# Mutating a nanobody against a SLAP domain-containing protein

A surface that mixes oily side chains with charged and polar ones sets a binder two tasks: it must cover the nonpolar patches closely, and it must offer hydrogen bonds to the polar groups it takes out of water. A nanobody faced such a surface on a SLAP domain-containing protein from Bacillaceae. Every structure and binding outcome described here was computed, and none was measured.

Target sequence: MTLLFEEKWDRTIAPRDRQMFQTIYEQNPIEKGRLKFVPVRAAFNHQGCVLASVCILNGTEDWLLQDRLLYYKEKDDVVAKERFTHDLIIPSMTAVPWTFIYHPNSFIQPPSLHNWDISL

Starting nanobody: QVQLVESGGGLVQAGGSLRLSCVVSGSISSDYAMGWYRQAPGKQRELVAAITSDGTTNYVDSVKGRFTISKDNAKKTVYLQMNSLKPEDTADYFCNLKSENNPFFDVWGQGTQVTVSS

In silico complex, binder last:
């Protein structure tokens, strides 16, 4: 099992934040056969998009972030959904930090940024 | 590693002008806000000026009309033109680059000293 920083994250993330993800990785064991999105931080940008930062825990086969519909939920309500394609392959039994961007035109209801998660 | 390198600081008399430059090394997207912060001895770091990826600018009240932030995307450089300098502008000036799309992408320069003598 490993924690992997994608190339841009690796070049840019501050040491304090790197340590925070290391702690999250240590506290959240990767479960064989399961893909899980651990919520870390949600915020709005100046355009009103939701920036949902997670640690992706891949206990499945190598997982390609291509044409994936992902739901942003709050208290089990779907608040937004968007289809993502990025240059990211997550190896089996690997954790990867990532930020998903949900644009306002994808909002089904106004985001509160509380009690949120991301799921397939 | 994305790095920010400031230049253009120095000693200048009150009423004078300086132009600070901040060059971004490394690969960045066009979705970054860039800004200048300053910190005088014993004080907290404060925003001076910021420019968003779409070119919108923001200034602290004490510098409005005297300072101008601008950028050159081709040179990956942000500038702070400082006119009508006052002794209270004396500080270390730090360049900052913040991703508009990833809160974990927040990069700082090492700073450049500006000293305004009376």
């Amino acid at each position: 099992m490993t924690l992997l920083f994608e190339e841009k994250w690796d070049r840019t993330i501050a040491p304090r934040d790197r340590q925070m993800f290391q702690t999250i990785y240590e506290q959240n064991p990767i479960e064989k056969g399961r893909l899980k999105f651990v919520p870390v931080r949600a915020a709005f940008n100046h355009q009103g998009c939701v920036l949902a930062s997670v640690c992706i825990l891949n206990g499945t086969e190598d997982w390609l972030l291509q044409d994936r519909l992902l739901y942003y939920k709050e208290k089990d309500d779907v608040v937004a959904k968007e289809r993502f394609t990025h240059d990211l392959i997550i190896p089996s039994m690997t954790a990867v930090p990532w930020t998903f961007i949900y644009h306002p035109n994808s909002f089904i209801q106004p985001p509160s940024l509380h009690n949120w998660d991301i799921s397939l | 590693q994305v790095q920010l390198v400031e230049s253009g600081g120095g000693l200048v008399q009150a009423g004078g002008s300086l132009r600070l430059s901040c060059v971004v090394s490394g690969s960045i997207s066009s979705d970054y806000a860039m800004g200048w912060y300053r910190q005088a001895p014993g004080k907290q770091r404060e925003l001076v000026a910021a420019i968003t990826s779409d070119g919108t600018t923001n200034y602290v009240d004490s510098v409005k009309g005297r300072f101008t932030i601008s950028k050159d995307n081709a040179k990956k450089t942000v500038y702070l033109q400082m006119n009508s300098l006052k002794p209270e502008d004396t500080a270390d000036y730090f360049c900052n680059l913040k991703s508009e799309n990833n809160p974990f992408f927040d990069v700082w320069g090492q700073g450049t000293q500006v000293t305004v003598s009376s």

Residues are numbered sequentially along each chain, not by an antibody convention. In the starting model, most contacts came from CDR3, the nanobody's third binding loop, whose residues 100 to 105 lay across the target's helices and strands. The nanobody's N-terminus also reached target R11. Each candidate was made from the best design so far and compared with it.

Candidate 1. D31N removed a negative charge from a CDR1 residue that had no steady contact with the target. The ranking stayed about the same, and the starting design was kept. N31 made no lasting contact either. Hydrogen bonds from binder Q1 to the target's R11 backbone and from binder N101 to target N45 disappeared, apparently at little cost.

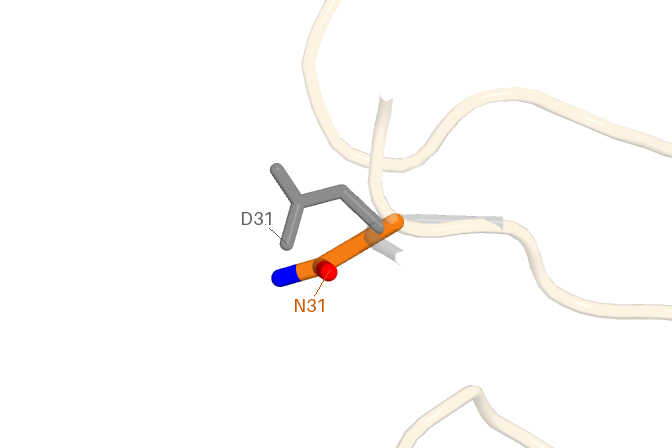
D31N, with no target residue near enough to draw; in the close-ups, the old side chain is gray, the new one orange and target residues blue. Throughout, dashed lines are the polar contacts of just the one model drawn; the text follows the consensus of the predictions, so the two can differ.

Candidate 2. F105Y added a hydroxyl to a CDR3 ring that packed against target K8, W9 and T12. The candidate ranked far worse and was dropped. It could not be placed on the target with confidence, so any explanation is tentative, but the hydroxyl may have been hard to accommodate in a nonpolar setting.

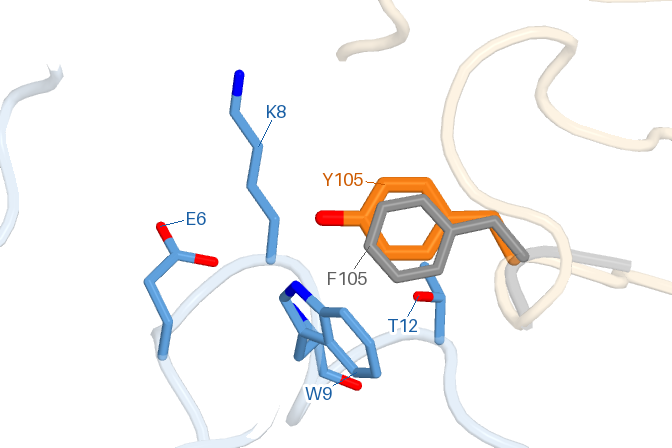
F105Y with target E6, K8, W9 and T12.

Candidate 3. A33S put a hydroxyl on a CDR1 alanine that lacked any stable target contact. Predicted affinity rose, and this became the best design so far. S33 hydrogen-bonded to and packed against target H46, a loop residue. The nanobody also shifted, bringing its Y37 and A50 against H46 and its T52 against target Q47, while Q1 left R11 and N101 lost its bond to N45. Histidine offers both hydrogen-bonding nitrogens and a flat face for packing, and the new arrangement probably benefited from using both.

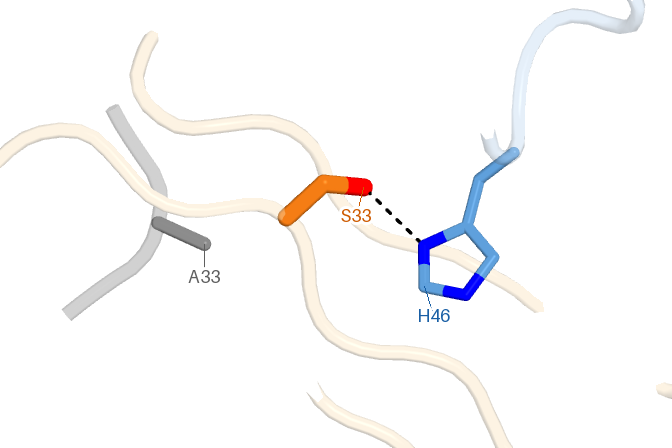
A33S beside target H46.

Candidate 4. M34V replaced a flexible CDR1 methionine, which only grazed target H46, with a shorter, branched residue. The calculation favored it, and it was carried forward with A33S. V34 also just brushed H46, and binder K98 stopped packing on target N45, so the contacts did not explain the gain. This position usually points into a nanobody's core, where valine may have altered the support for CDR1.

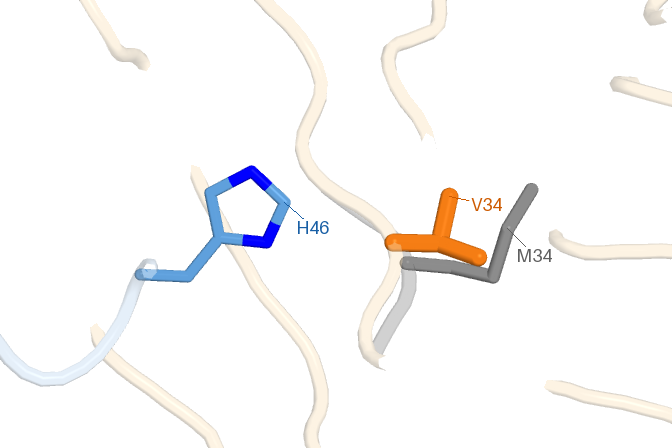
M34V near target H46.

Candidate 5. N101G removed a CDR3 side chain that by now lay only lightly against target L51, T99 and I101. Predicted binding was essentially unchanged, and the mutation was not kept. Glycine skimmed the same residues. Binder K98 regained its packing on N45, while binder P103 lost a backbone hydrogen bond to target R41. The asparagine side chain seemed to contribute little.

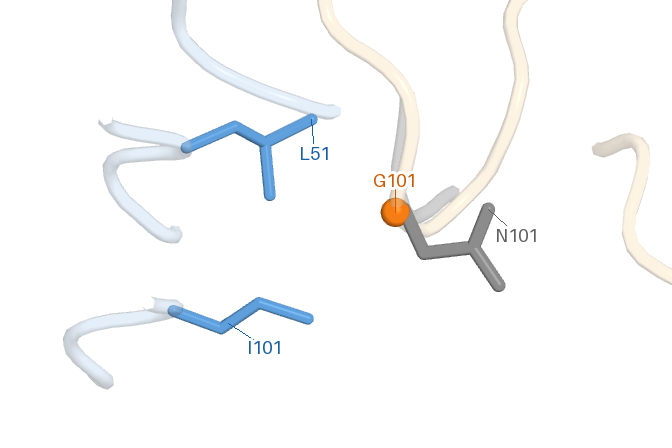
N101G with target L51 and I101.

Candidate 6. E100W put a large aromatic group in place of a CDR3 glutamate whose backbone hydrogen-bonded to target N45. It came out far behind in the prediction. W100 kept that bond and added packing on target N45, Q47 and C49, but the T52 contact with Q47 and the P103 bond to R41 were lost. The bulky ring may have disturbed the fit around it, a reminder that added contact need not mean a better interface.

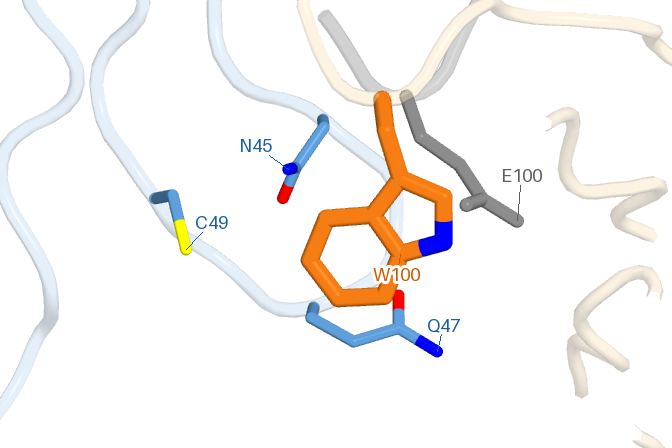
E100W with target N45, Q47 and C49.

Candidate 7. A50S made a polar residue of the CDR2 alanine that packed on target H46. Predicted affinity fell sharply. S50 had no steady contact, and the nanobody moved: S33 lost its hydrogen bond to H46, Y37 left the ring, and T52 and E100 packed there instead. The same substitution had helped at position 33, but here a nonpolar methyl group probably suited the histidine better.

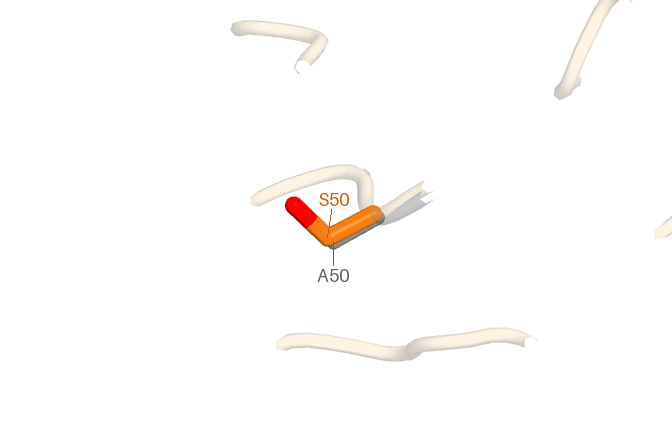
A50S, with the old binder overlaid on the new pose and no target residue within drawing range.

Candidate 8. F104L exchanged an aromatic ring for a smaller aliphatic group in CDR3. The phenylalanine had sat among target D17, M20 and F21 on a helix and V40, R41 and S53 on the strands. The candidate ranked worse. Leucine still reached D17, M20 and R41 but lost F21, V40 and S53, suggesting that it left the pocket partly empty.

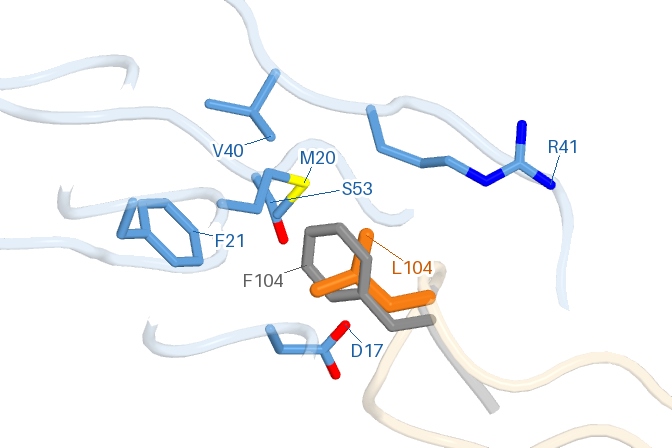
F104L among target D17, M20, F21, V40, R41 and S53.

Candidate 9. F104Q placed a polar amide in the pocket that the phenylalanine occupied. The calculation strongly disfavored it. Glutamine packed only on target D17 and M20, and the backbone bond from binder E100 to N45 was lost as well. The amide probably paid a price for leaving water without replacing the ring's packing.

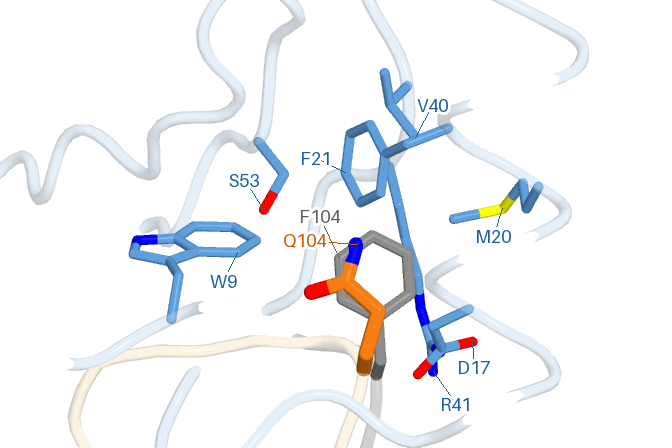
F104Q with target W9, D17, M20, F21, V40, R41 and S53.

Candidate 10. E100D kept the negative charge but shortened the residue whose backbone bonded to target N45. Predicted binding was weaker. D100 retained that bond, so the contacts offered no explanation. Glutamate may suit the loop's conformation better than either aspartate or tryptophan.

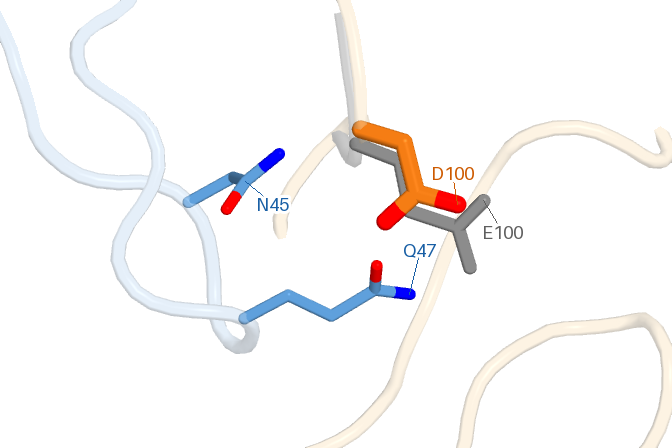
E100D near target N45 and Q47.

Candidate 11. F104W enlarged the ring that lay between the target's helix and strands. The candidate ranked far worse. Tryptophan still packed on M20, F21, V40, R41 and S53 but lost D17, and new packing by binder K98 on N45 and binder N101 on target I101 did not compensate. Taken with leucine and glutamine, this suggested a pocket selective for shape as well as hydrophobicity.

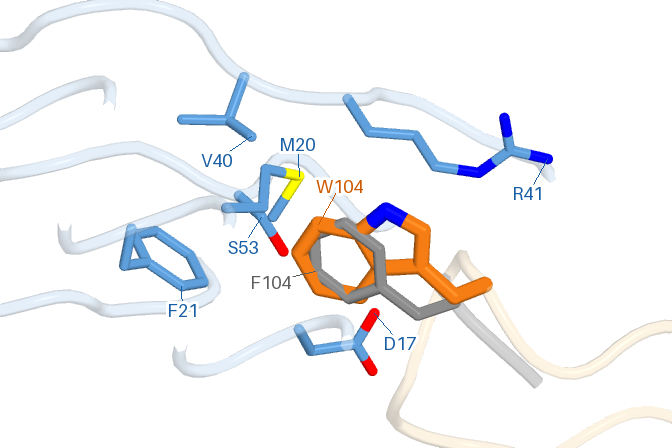
F104W among target D17, M20, F21, V40, R41 and S53.

Candidate 12. S33Y replaced the serine that bonded to target H46 with a much larger hydroxyl-bearing residue. Predicted affinity fell steeply. Y33 packed on H46 without the hydrogen bond, and the pose shifted. Binder Y37 and A50 left H46 and T52 left Q47, while V2 and S27 formed backbone bonds with target R11. Position 33 apparently needed a hydroxyl close to the backbone, which neither alanine nor tyrosine could supply.

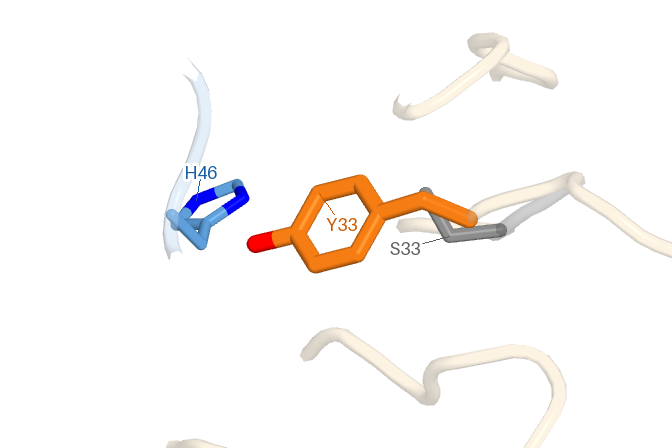
S33Y beside target H46, with the old binder overlaid on the new pose.

Candidate 13. N96S shortened a CDR3 asparagine that also hydrogen-bonded to target H46. It finished far behind the best design so far in the prediction. S96 made no stable target contact, although binder N101 gained packing on target I101. Serine was probably too short to reach the histidine.

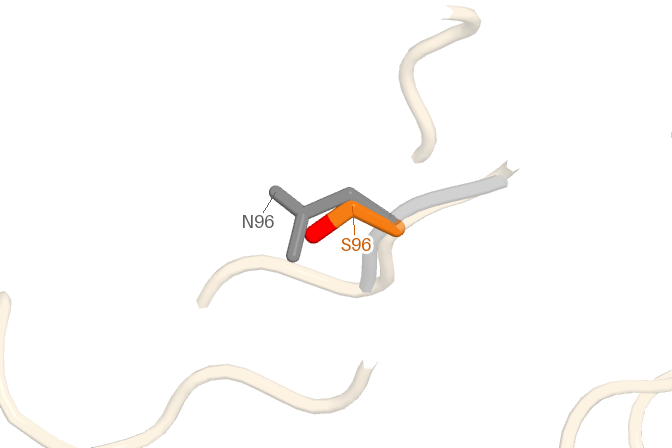
N96S, with no target residue close enough to show.

Candidate 14. S99V put a branched, nonpolar side chain on a CDR3 residue that was in faint contact with target N45 and L51. The calculation disfavored it. V99 had no steady contact, and neighboring E100 lost its backbone bond to N45, although binder N58 gained a bond to Q47 and K98 packed on N45. Branching next to the backbone may have bent the loop unfavorably.

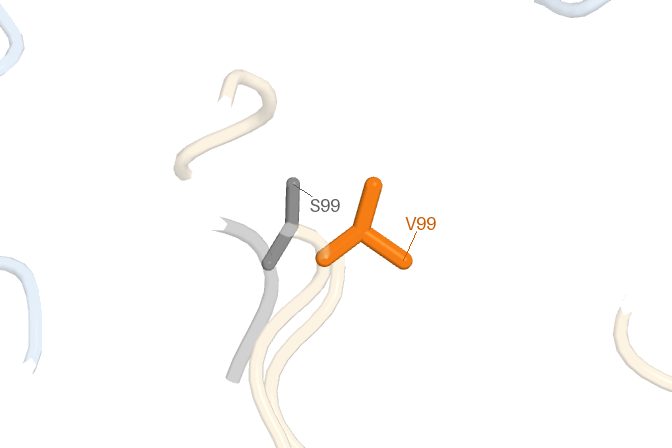
S99V, with no target residue near enough to appear.

Candidate 15. N101M offered a longer, nonpolar side chain where the binder's asparagine grazed target L51, T99 and I101. Predicted affinity fell. Methionine did pack on I101, so the contacts alone did not account for the loss. Since glycine had been tolerated, this position may accept less bulk more readily than more.

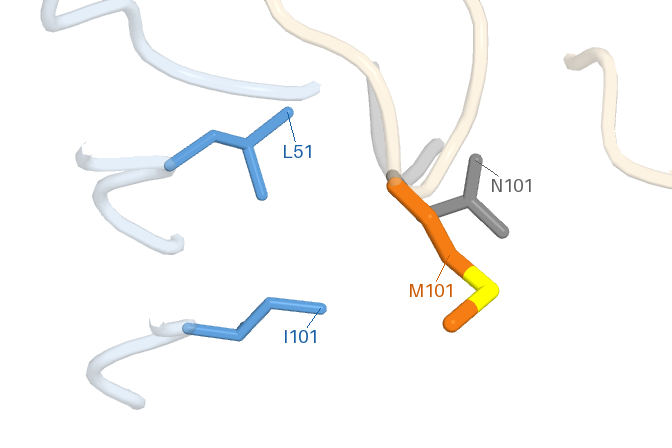
N101M with target L51 and I101.

Candidate 16. F104T substituted a small polar residue for the ring that spanned the pocket from target D17 to S53. Predicted binding was much weaker. Threonine hydrogen-bonded to D17 and packed on R41, but it lost M20, F21, V40 and S53, and binder P103 lost its bond to R41. The new hydrogen bond was probably poor compensation for so much nonpolar packing.

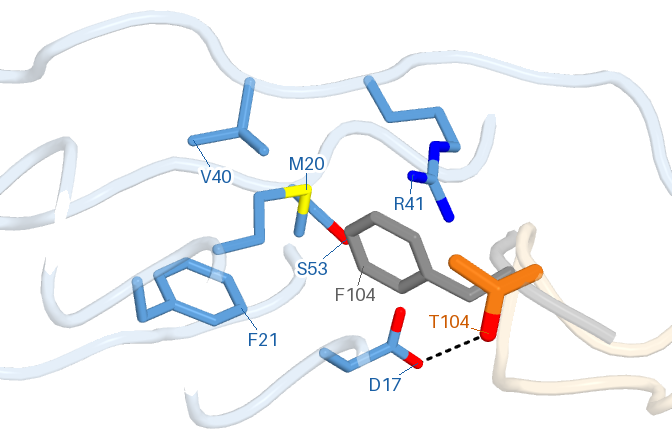
F104T among target D17, M20, F21, V40, R41 and S53.

Candidate 17. F105L trimmed a CDR3 ring that had originally touched target K8, W9 and T12 but had no steady contact in the best design so far. The candidate came out ahead in the prediction and was kept. L105 had no lasting contact either. Elsewhere, binder N58 bonded to Q47, K98 packed on N45 and P103 packed on A42, while the T52 contact with Q47 and the P103 bond to R41 were lost. The benefit was probably indirect, with a smaller nonpolar residue letting CDR3 settle differently. Tyrosine, larger and more polar, had gone the other way, though in the starting pose.

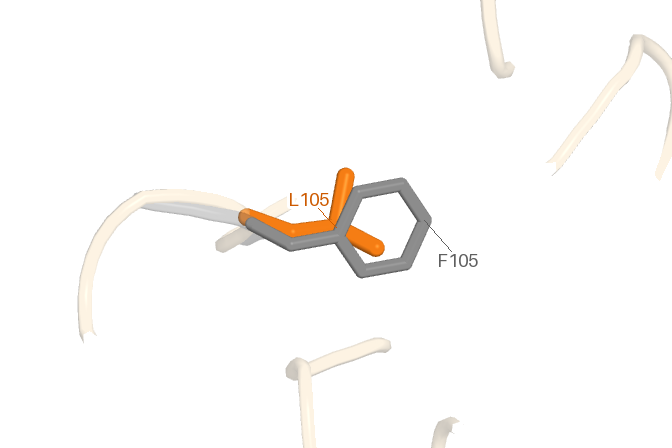
F105L, with no target residue within drawing range.

The best design overall carried A33S, M34V and F105L. It ranked far better than the starting nanobody, and its interface was modelled with confidence.

Final nanobody: QVQLVESGGGLVQAGGSLRLSCVVSGSISSDYSVGWYRQAPGKQRELVAAITSDGTTNYVDSVKGRFTISKDNAKKTVYLQMNSLKPEDTADYFCNLKSENNPFLDVWGQGTQVTVSS

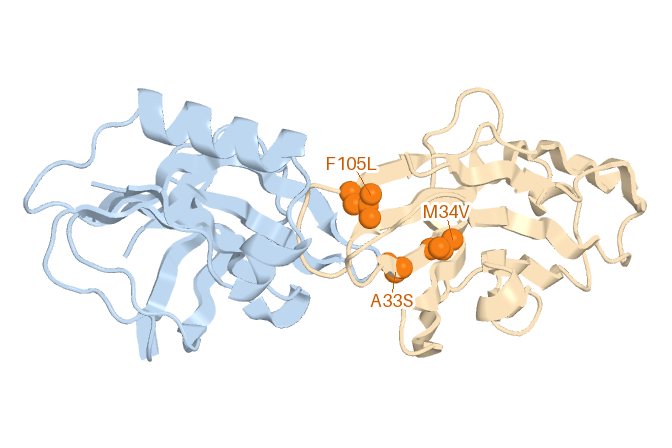
The final complex, with the target pale blue, the binder pale orange and the side chains that differ from the start as orange spheres.

For this target, the predictions favored a binder anchored in two places. One was the pocket formed by target W9, D17, M20, F21, V40, R41 and S53, which preferred phenylalanine at binder position 104 to every smaller, larger or polar replacement tried. Beside it, binder P103 covered the target's strands. The other was target H46, which was best served by hydrogen bonds from serine at 33 and asparagine at 96, with alanine at 50 and binder Y37, L47 and K98 packing around it. Hydrogen bonds from binder N58 to Q47, from the E100 backbone to N45 and from S29 to the T12 backbone completed the modelled interface.

In supporting positions, the calculation favored valine at 34, serine at 99, glutamate at 100 and leucine at 105. It disfavored large side chains at 33, 100 and 101, added hydroxyls at 50 and 105, shortening at 96 or 100, and branching at 99. Extra contact was no advantage in these predictions when it came at the expense of the fit around H46 or the phenylalanine pocket.